Design review of a nanobody against RidA

The starting design is a 120-residue nanobody that sits across two helices and the neighbouring loops of RidA, an enamine deaminase from Actinomycetes. All structures and binding outcomes here are computed predictions, not measurements.

Target sequence: MGVELVRGVKLSDVAEYAYASAVRGVVFTAGACPLDEEGRTVAVGDYVGQARQVMANLEVALRAAGSSLDGVAKTTVYVRSSEQADLVAVWKVVRAAFGGHDAPSTLLGVAALGYDDQLVEVEAVAVRH

Starting design: EVQLVESGGGLVQAGGSLRLSCAASGFTISDKDMTWYRQAPGKEREWVAAIFKGDVPIYADSVKGRFTISRDNSKNTVYLQMNSLKPEDTAVYYCNVHLITSKGFVKSYWGQGTQVTVSS

Predicted starting complex, target first:
């Protein structure tokens, strides 16, 4: 009984990692990044636009792993900023995307993220349906 | 053939009101996150308001309290009610959605925009 790496995820192929893994029905996603199909950062300079792309990409990864946003047990939200207003703007998008499912979350400002022009990243722990 | 068509723009005096419409075709808006952006001459495009599933709205600080986003699922249309307009609201207003394509990727779709001009 080992770790399953989820393959065939319909997100860009620039990632050097699996977009999700599963262990005993628990799903761990890679941090979803604001990348388009070609692996380019979208909505440069736009926290809300990037958060929207990140949440869409996260949902794709979760569904590929046999879960959904409703299956999320925990999120961690990373925002490249030292300004609380930027964190709050991103949080509004993330919170709204979950609707009535208010799973525990951590919201952090960070100095840098891994892709060019990246402002937002969200990772999740979820359960399979 | 996803399409978004904005309308309702025009010339209005400061303090006035306009209601913008974004008519969607090729998909159903009821469970989608729909966003209004604007772009003033010489400036970068900026988000203005978004409406999420469950009709949860968010607003940019510069428009909060003056603008209201809503949708009518029976008409597959999103609205932006703009009150207390200021000259700095002058811009082309665009509607935007992210959809999963037939290939399974997330793609962003934009309308062609509608001009709003607020005279002082």
């Amino acid at each position: 009984m080992g770790v399953e790496l989820v393959r065939g995820v319909k997100l860009s192929d620039v990632a050097e990692y699996a977009y999700a893994s599963a262990v005993r029905g628990v799903v761990f996603t890679a941090g979803a990044c604001p990348l388009d199909e070609e692996g380019r950062t979208v909505a440069v300079g736009d926290y809300v636009g990037q958060a929207r792309q990140v949440m869409a990409n996260l949902e794709v990864a979760l569904r590929a792993a046999g879960s959904s946003l409703d299956g999320v047990a925990k999120t961690t939200v990373y925002v490249r900023s030292s300004e609380q207003a930027d964190l709050v703007a991103v949080w509004k998008v993330v919170r709204a995307a979950f609707g009535g499912h208010d799973a525990p979350s951590t919201l952090l400002g960070v100095a840098a993220l891994g892709y060019d022009d990246q402002l937002v990243e969200v990772e999740a722990v979820a359960v399979r349906h | 053939e996803v399409q978004l068509v904005e309308s309702g723009g025009g010339l209005v005096q400061a303090g006035g009101s306009l209601r913008l419409s974004c008519a969607a075709s090729g998909f159903t808006i009821s469970d989608k996150d729909m966003t209004w952006y604007r772009q003033a001459p010489g400036k970068e495009r900026e988000w203005v308001a978004a409406i999420f599933k469950g009709d949860v709205p968010i607003y940019a600080d510069s428009v909060k309290g003056r603008f209201t986003i809503s949708r009518d699922n029976s008409k597959n249309t999103v609205y932006l009610q703009m009150n207390s307009l200021k000259p700095e609201d002058t811009a082309v207003y665009y509607c935007n959605v992210h959809l999963i394509t037939s290939k399974g990727f997330v793609k962003s779709y934009w309308g062609q925009g509608t001009q709003v001009t607020v005279s002082s």

Numbering is sequential along each chain, not by an antibody scheme. Target R52 lies at the centre of the site, hydrogen bonded to binder T35 in CDR1 and N96 in CDR3. Also in CDR3, H98 rests against target R52 and Q53, V106 against target A56, and F105 against target K10, L11 and E37. CDR2 covers the other helix, with F52 on target V93 and A96 and I58 on target K92. In the framework, Y37 hydrogen bonds to target D46, W47 covers target V48, and K64 lies near the like charge of target K92.

The first candidate is I58→L + G104→L. Binder I58 lies against target K92, and G104 grazes target K10. The model suggests that the pair leaves affinity far lower than before. The nanobody has no reliable placement, so there are no contacts to explain the loss. The starting design remains the running best.

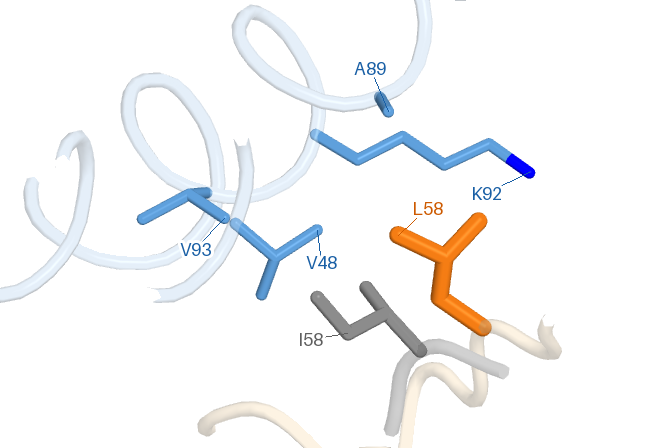
Binder I58→L beside target V48, A89, K92 and V93, with the old side chain gray, the new one orange and target residues blue. In every panel, a dashed line is a polar contact in that particular model; the text follows the consensus of the predictions, so the two can differ.

In H98→D + I100→F + F105→Y, the histidine starts against target R52 and Q53, the isoleucine just reaches target V60, and the phenylalanine covers target K10, L11 and E37. If these substitutions are applied, binding is predicted to drop steeply. No dependable complex forms in the model, and the loss cannot be assigned to any one change.

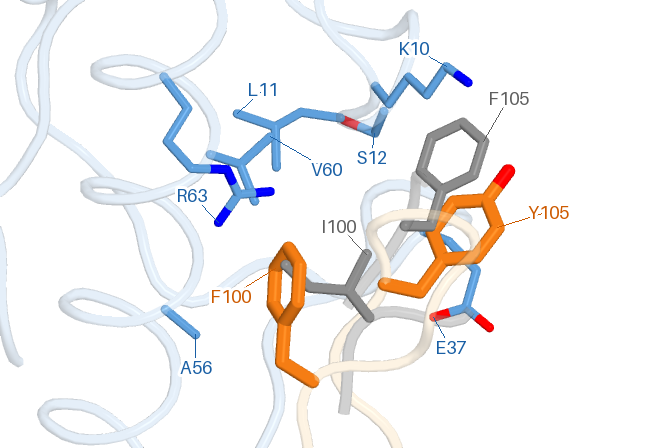
Binder F105→Y and I100→F with target K10, L11, E37 and V60.

H98→L + F105→R replaces the same histidine on target R52 and Q53 and the same phenylalanine on target K10, L11 and E37. The model's output is improved binding, and this becomes the running best. Binder L98 keeps the histidine's partners, while R105 leaves target L11, stays against K10 and forms a salt bridge with E37. Elsewhere, binder K53 gains a hydrogen bond to the backbone of target A97, and binder I58 reaches target V48. The new charge pair plausibly helps, though its effect cannot be separated from the leucine's.

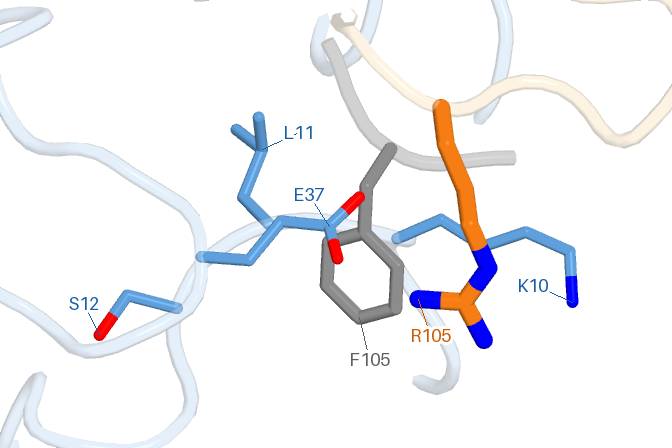
Binder F105→R with target K10, L11, S12 and E37.

I58→V + R105→N shortens both the isoleucine spanning target V48 and K92 and the arginine paired with target E37. Taken together, the two appear to disfavor binding in the model. Binder V58 retains only target K92, and binder N105 offers target E37 a neutral hydrogen bond. Lost reach, lost charge or both may be responsible.

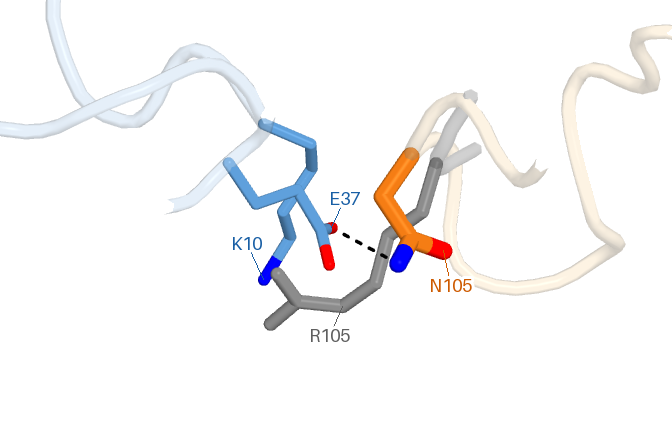
Binder R105→N with target K10 and E37.

K53→L + L98→I + I100→T alters the lysine bonded to target A97, the leucine on target R52 and Q53, and the isoleucine now on target E59 and V60. The set is predicted to impair binding. Binder I98 keeps the same partners, but L53 has no lasting contact and T100 only skims target V60. Losing a side-chain hydrogen bond and some nonpolar contact probably outweighs a new bond from the backbone of binder K103 to target K10.

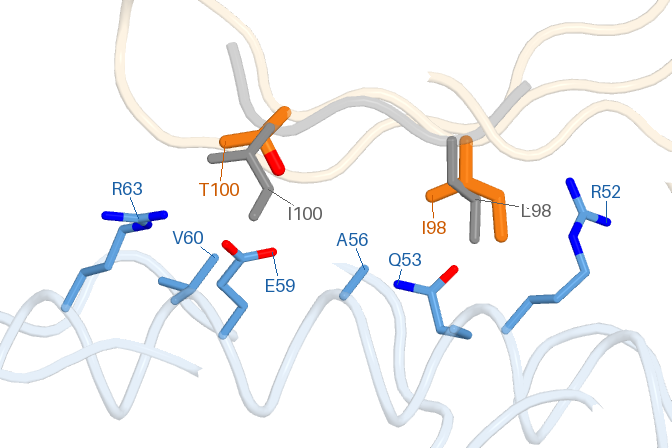
Binder L98→I and I100→T with target R52, Q53, E59 and V60.

In K53→R + V56→I + K107→R, only binder K53 starts with a steady partner, target A97. The variant's predicted grip neither tightens nor loosens appreciably, so the running best stands. Binder R53 preserves the backbone hydrogen bond and leans on target G99, while the other two stay off the interface. These conservative changes seem to give the target much the same surface.

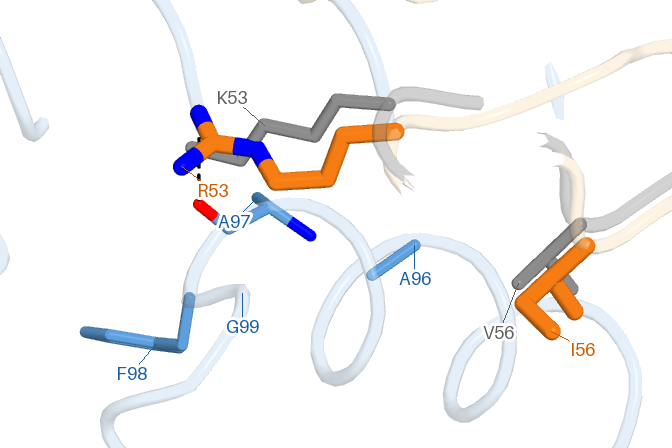
Binder K53→R and V56→I with target A96, A97, F98 and G99.

T35→E + R105→F replaces the threonine bonded to target R52 and the arginine paired with target E37. The model suggests much lower affinity and cannot place the nanobody with confidence. Glutamate might seem a natural partner for R52, but it may not fit where the smaller threonine sits. Phenylalanine also cannot form the salt bridge, so either change could contribute.

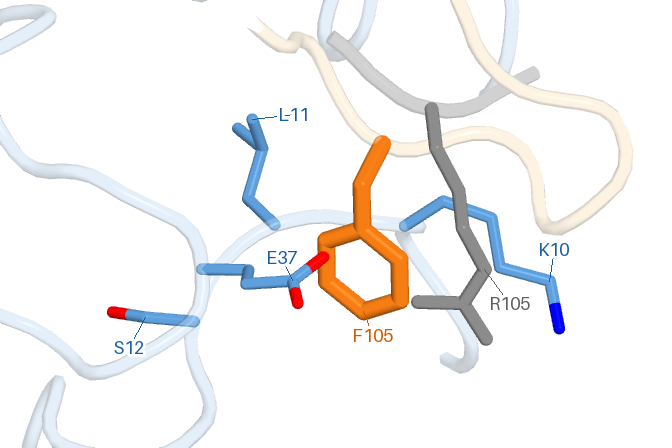
Binder R105→F with target K10, L11, S12 and E37.

F52→I + K53→I + I100→T changes the ring on target V93 and A96, the lysine on target A97, and the isoleucine on target E59 and V60. With these applied, binding is expected to fall sharply. No trustworthy arrangement emerges. Disturbing contacts on both helices at once may be more than the interface tolerates.

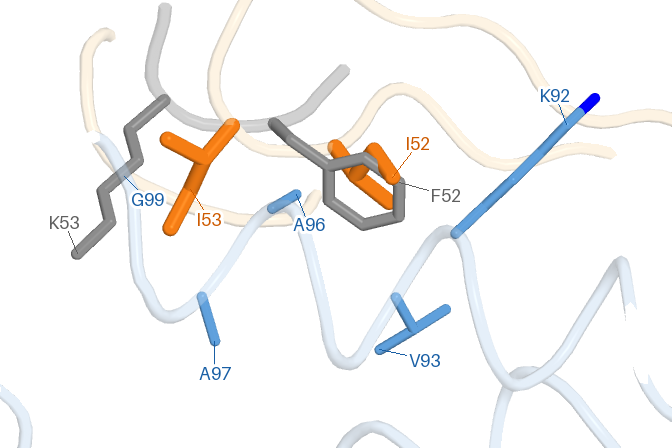
Binder F52→I and K53→I with target K92, V93, A96 and A97.

K53→M + I58→Q acts on the lysine bonded to target A97 and the isoleucine across target V48 and K92. The model returns impaired binding. Binder Q58 keeps target K92 and hydrogen bonds to the backbone of target A89, but loses V48. Binder M53 only brushes target A96, A97 and G99. The new polar bond apparently does not repay the contacts given up.

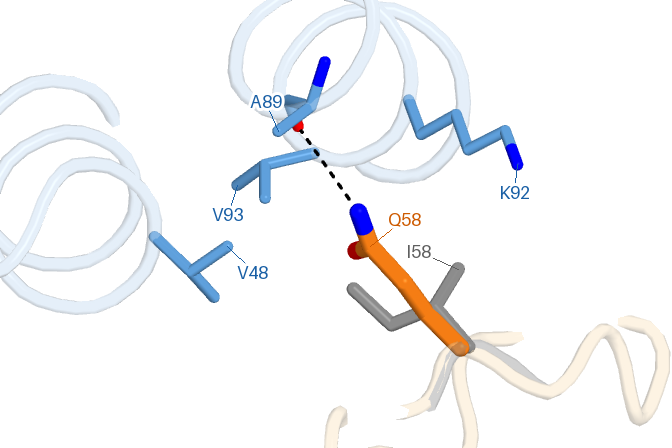
Binder I58→Q with target V48, A89, K92 and V93.

In V97→N + L98→V + I100→M, the valine starts at the fringe of target R52, the leucine on target R52 and Q53, and the isoleucine on target E59 and V60. As a group, the substitutions are predicted to disfavor binding strongly. Binder N97 stays marginal and the shorter V98 makes only glancing contact, although M100 extends to target R63 and the binder backbone gains hydrogen bonds to target R52 and K10. Looser packing at the centre is one likely cause, and a polar residue at binder 97 could also unsettle CDR3.

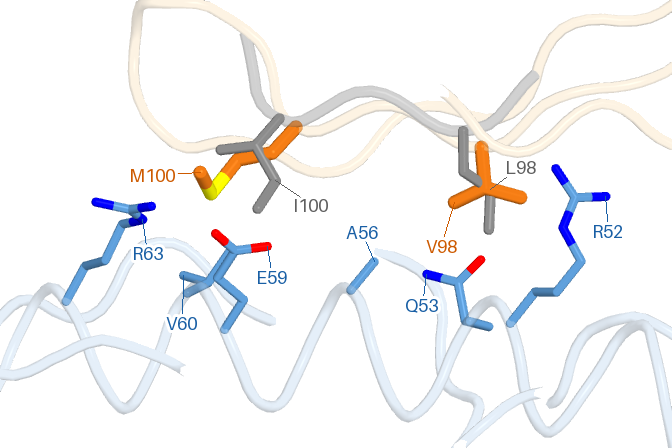
Binder I100→M and L98→V with target R52, Q53, E59, V60 and R63.

F52→V + L98→Y + R105→S replaces the binder's contacts with target V93 and A96, with R52 and Q53, and with K10 and E37, respectively. In the model, this appears to impair binding severely. The complex is too uncertain to read, though valine and serine may simply be too short to reach the old partners.

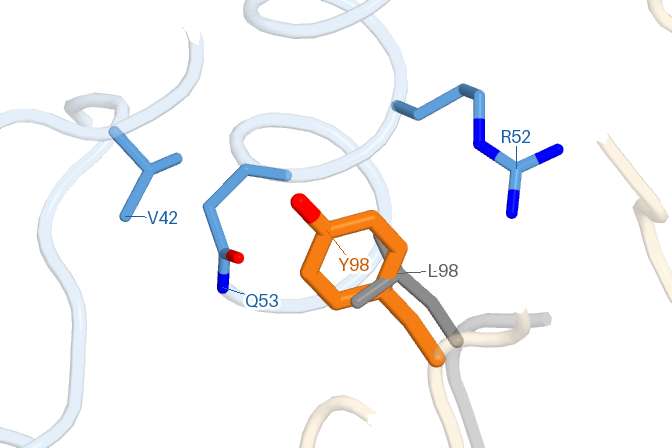
Binder L98→Y with target V42, R52 and Q53.

I100→S + G104→D + R105→Q changes the isoleucine on target E59 and V60, the glycine near target K10 and V60, and the arginine paired with target E37. The modelled grip loosens greatly. Binder S100 has no steady partner, D104 remains peripheral, and Q105 touches target E37 without a salt bridge. CDR2 also loses its contacts with target A97 and V48, suggesting that changes in CDR3 can shift the whole nanobody.

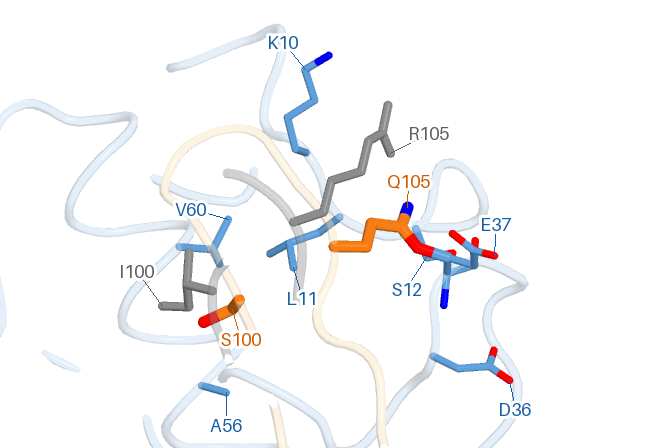
Binder R105→Q and I100→S with target K10, E37, A56 and V60.

In K53→R + I58→L + G104→L, the lysine starts bonded to target A97, the isoleucine on target V48 and K92, and the glycine grazing target K10 and V60. The model suggests higher affinity, making this the running best. Binder L104 now lies against target R63, and binder L58 keeps the isoleucine's partners. Binder R53 only skims target A96 and A97, and binder L98 loses target Q53. The added contact with R63 may explain the gain. Yet the same two leucines fare very badly in the starting design, so their value seems to depend on the residues around them.

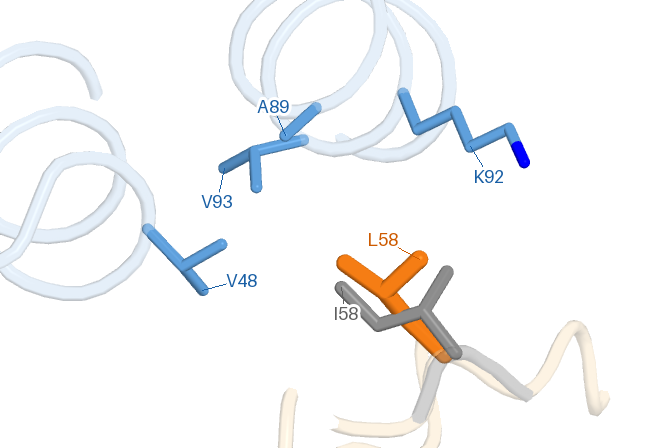
Binder I58→L with target V48, A89, K92 and V93.

D31→G + D33→A removes two CDR1 acids, the first with no steady partner and the second just within reach of target R52. If both are applied, predicted binding stays about flat, and neither is kept. Binder G31 and A33 are as peripheral as before, which suggests that these charges contribute little.

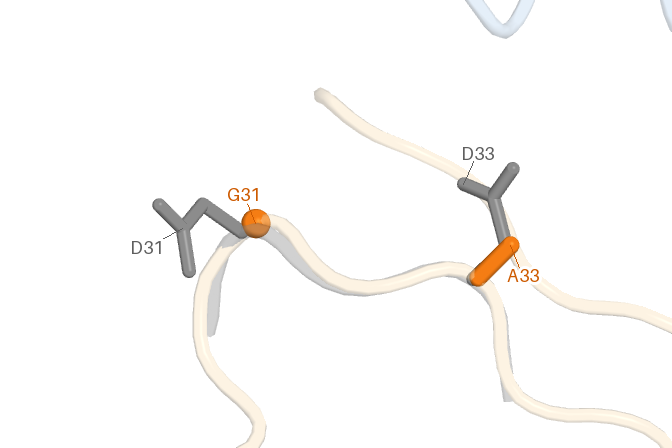
Binder D33→A and D31→G, with no target residue close enough to be drawn.

F52→L + K107→R changes the ring on target V93 and A96 and a lysine that grazes target E37. The computed result is improved binding, and the pair joins the running best. Binder L52 covers target K92 as well as V93 and A96, while binder R107 has no lasting contact. Binder R53 settles against target A96 and binder L98 regains target Q53, though binder Y37 loses a hydrogen bond to target R52. A better fit of leucine on this helix is the likelier cause, but it is not tested alone.

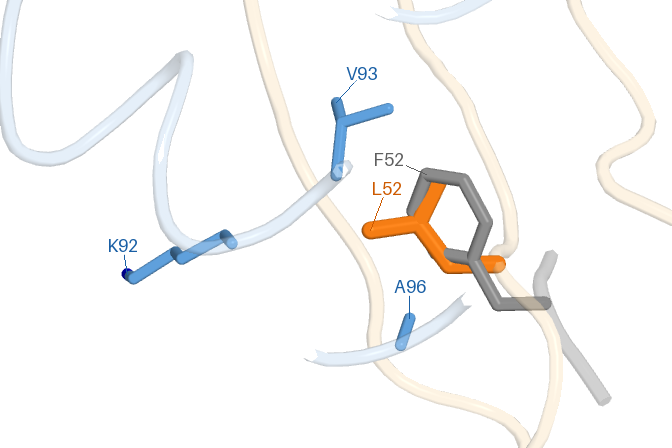
Binder F52→L with target K92, V93 and A96.

I100→V + V106→I shrinks the isoleucine now on target A56, E59 and V60 and enlarges the valine on target A56. Together they appear to disfavor binding heavily in the model. Binder V100 keeps the same partners, binder I106 adds target N57 and V60, and hydrogen bonds appear elsewhere. The contacts do not explain this loss.

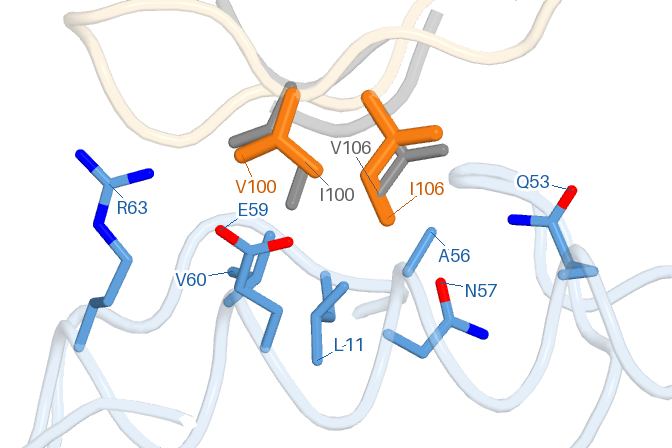
Binder V106→I and I100→V with target A56, N57, E59 and V60.

N96→T + L98→Y replaces the asparagine bonded to target R52 and the leucine on target R52 and Q53. The pair is predicted to impair binding. Binder Y98 keeps both partners and adds a hydrogen bond to target Q53, but binder T96 scarcely reaches target R52. The bond lost at R52 may matter more than the one gained.

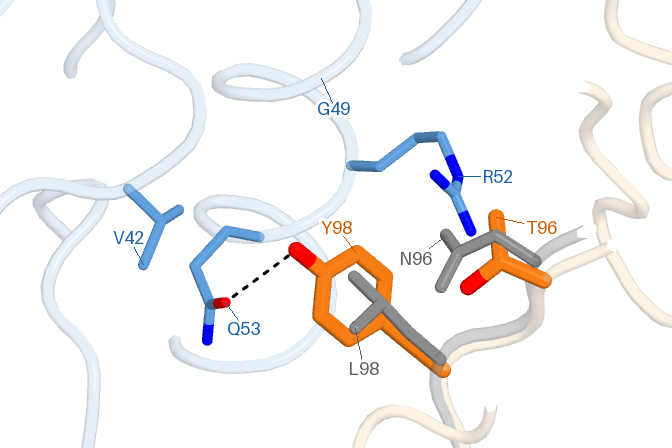
Binder L98→Y and N96→T with target V42, G49, R52 and Q53.

The best design overall carries F52→L + K53→R + I58→L + H98→L + G104→L + F105→R + K107→R. Its interface is modelled with confidence, and its predicted binding is far better than the starting design's.

Final design: EVQLVESGGGLVQAGGSLRLSCAASGFTISDKDMTWYRQAPGKEREWVAAILRGDVPLYADSVKGRFTISRDNSKNTVYLQMNSLKPEDTAVYYCNVLLITSKLRVRSYWGQGTQVTVSS

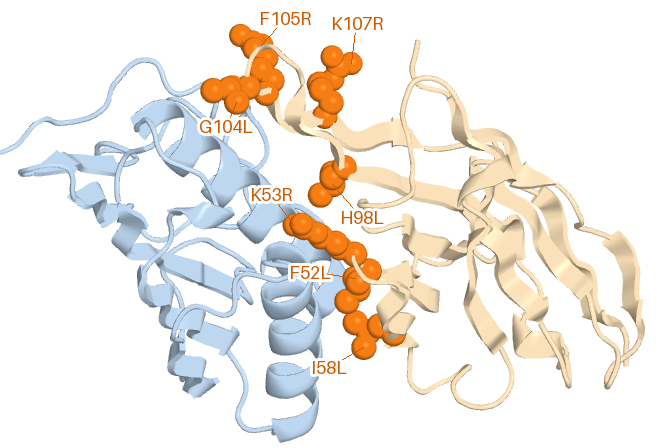
The final complex, with the target pale blue, the binder pale orange and side chains that differ from the start as orange spheres.

The predictions favor a binder that holds target R52 with hydrogen bonds from T35 and N96 and lays L98 alongside it. Framework Y37 on target D46 and W47 on target V48 support this centre, though neither is varied. Around it, the preference is for aliphatic side chains with enough reach: binder L52 on target K92, V93 and A96, L58 on target V48 and K92, I100 on target A56, E59 and V60, V106 on target A56, and, in this background, L104 on target R63. At the edges, the predictions favor long basic residues, with R105 pairing with target E37 and arginine or lysine at binder 53 bonding to the backbone of target A97.

They disfavor candidates that replace binder T35, N96 or I100, remove the positive charge at binder 53 or 105, put valine or isoleucine at binder 52 or 98, or put valine or glutamine at binder 58. Every candidate combines substitutions, so each of these preferences is an inference, and added contacts alone do not ensure better predicted binding.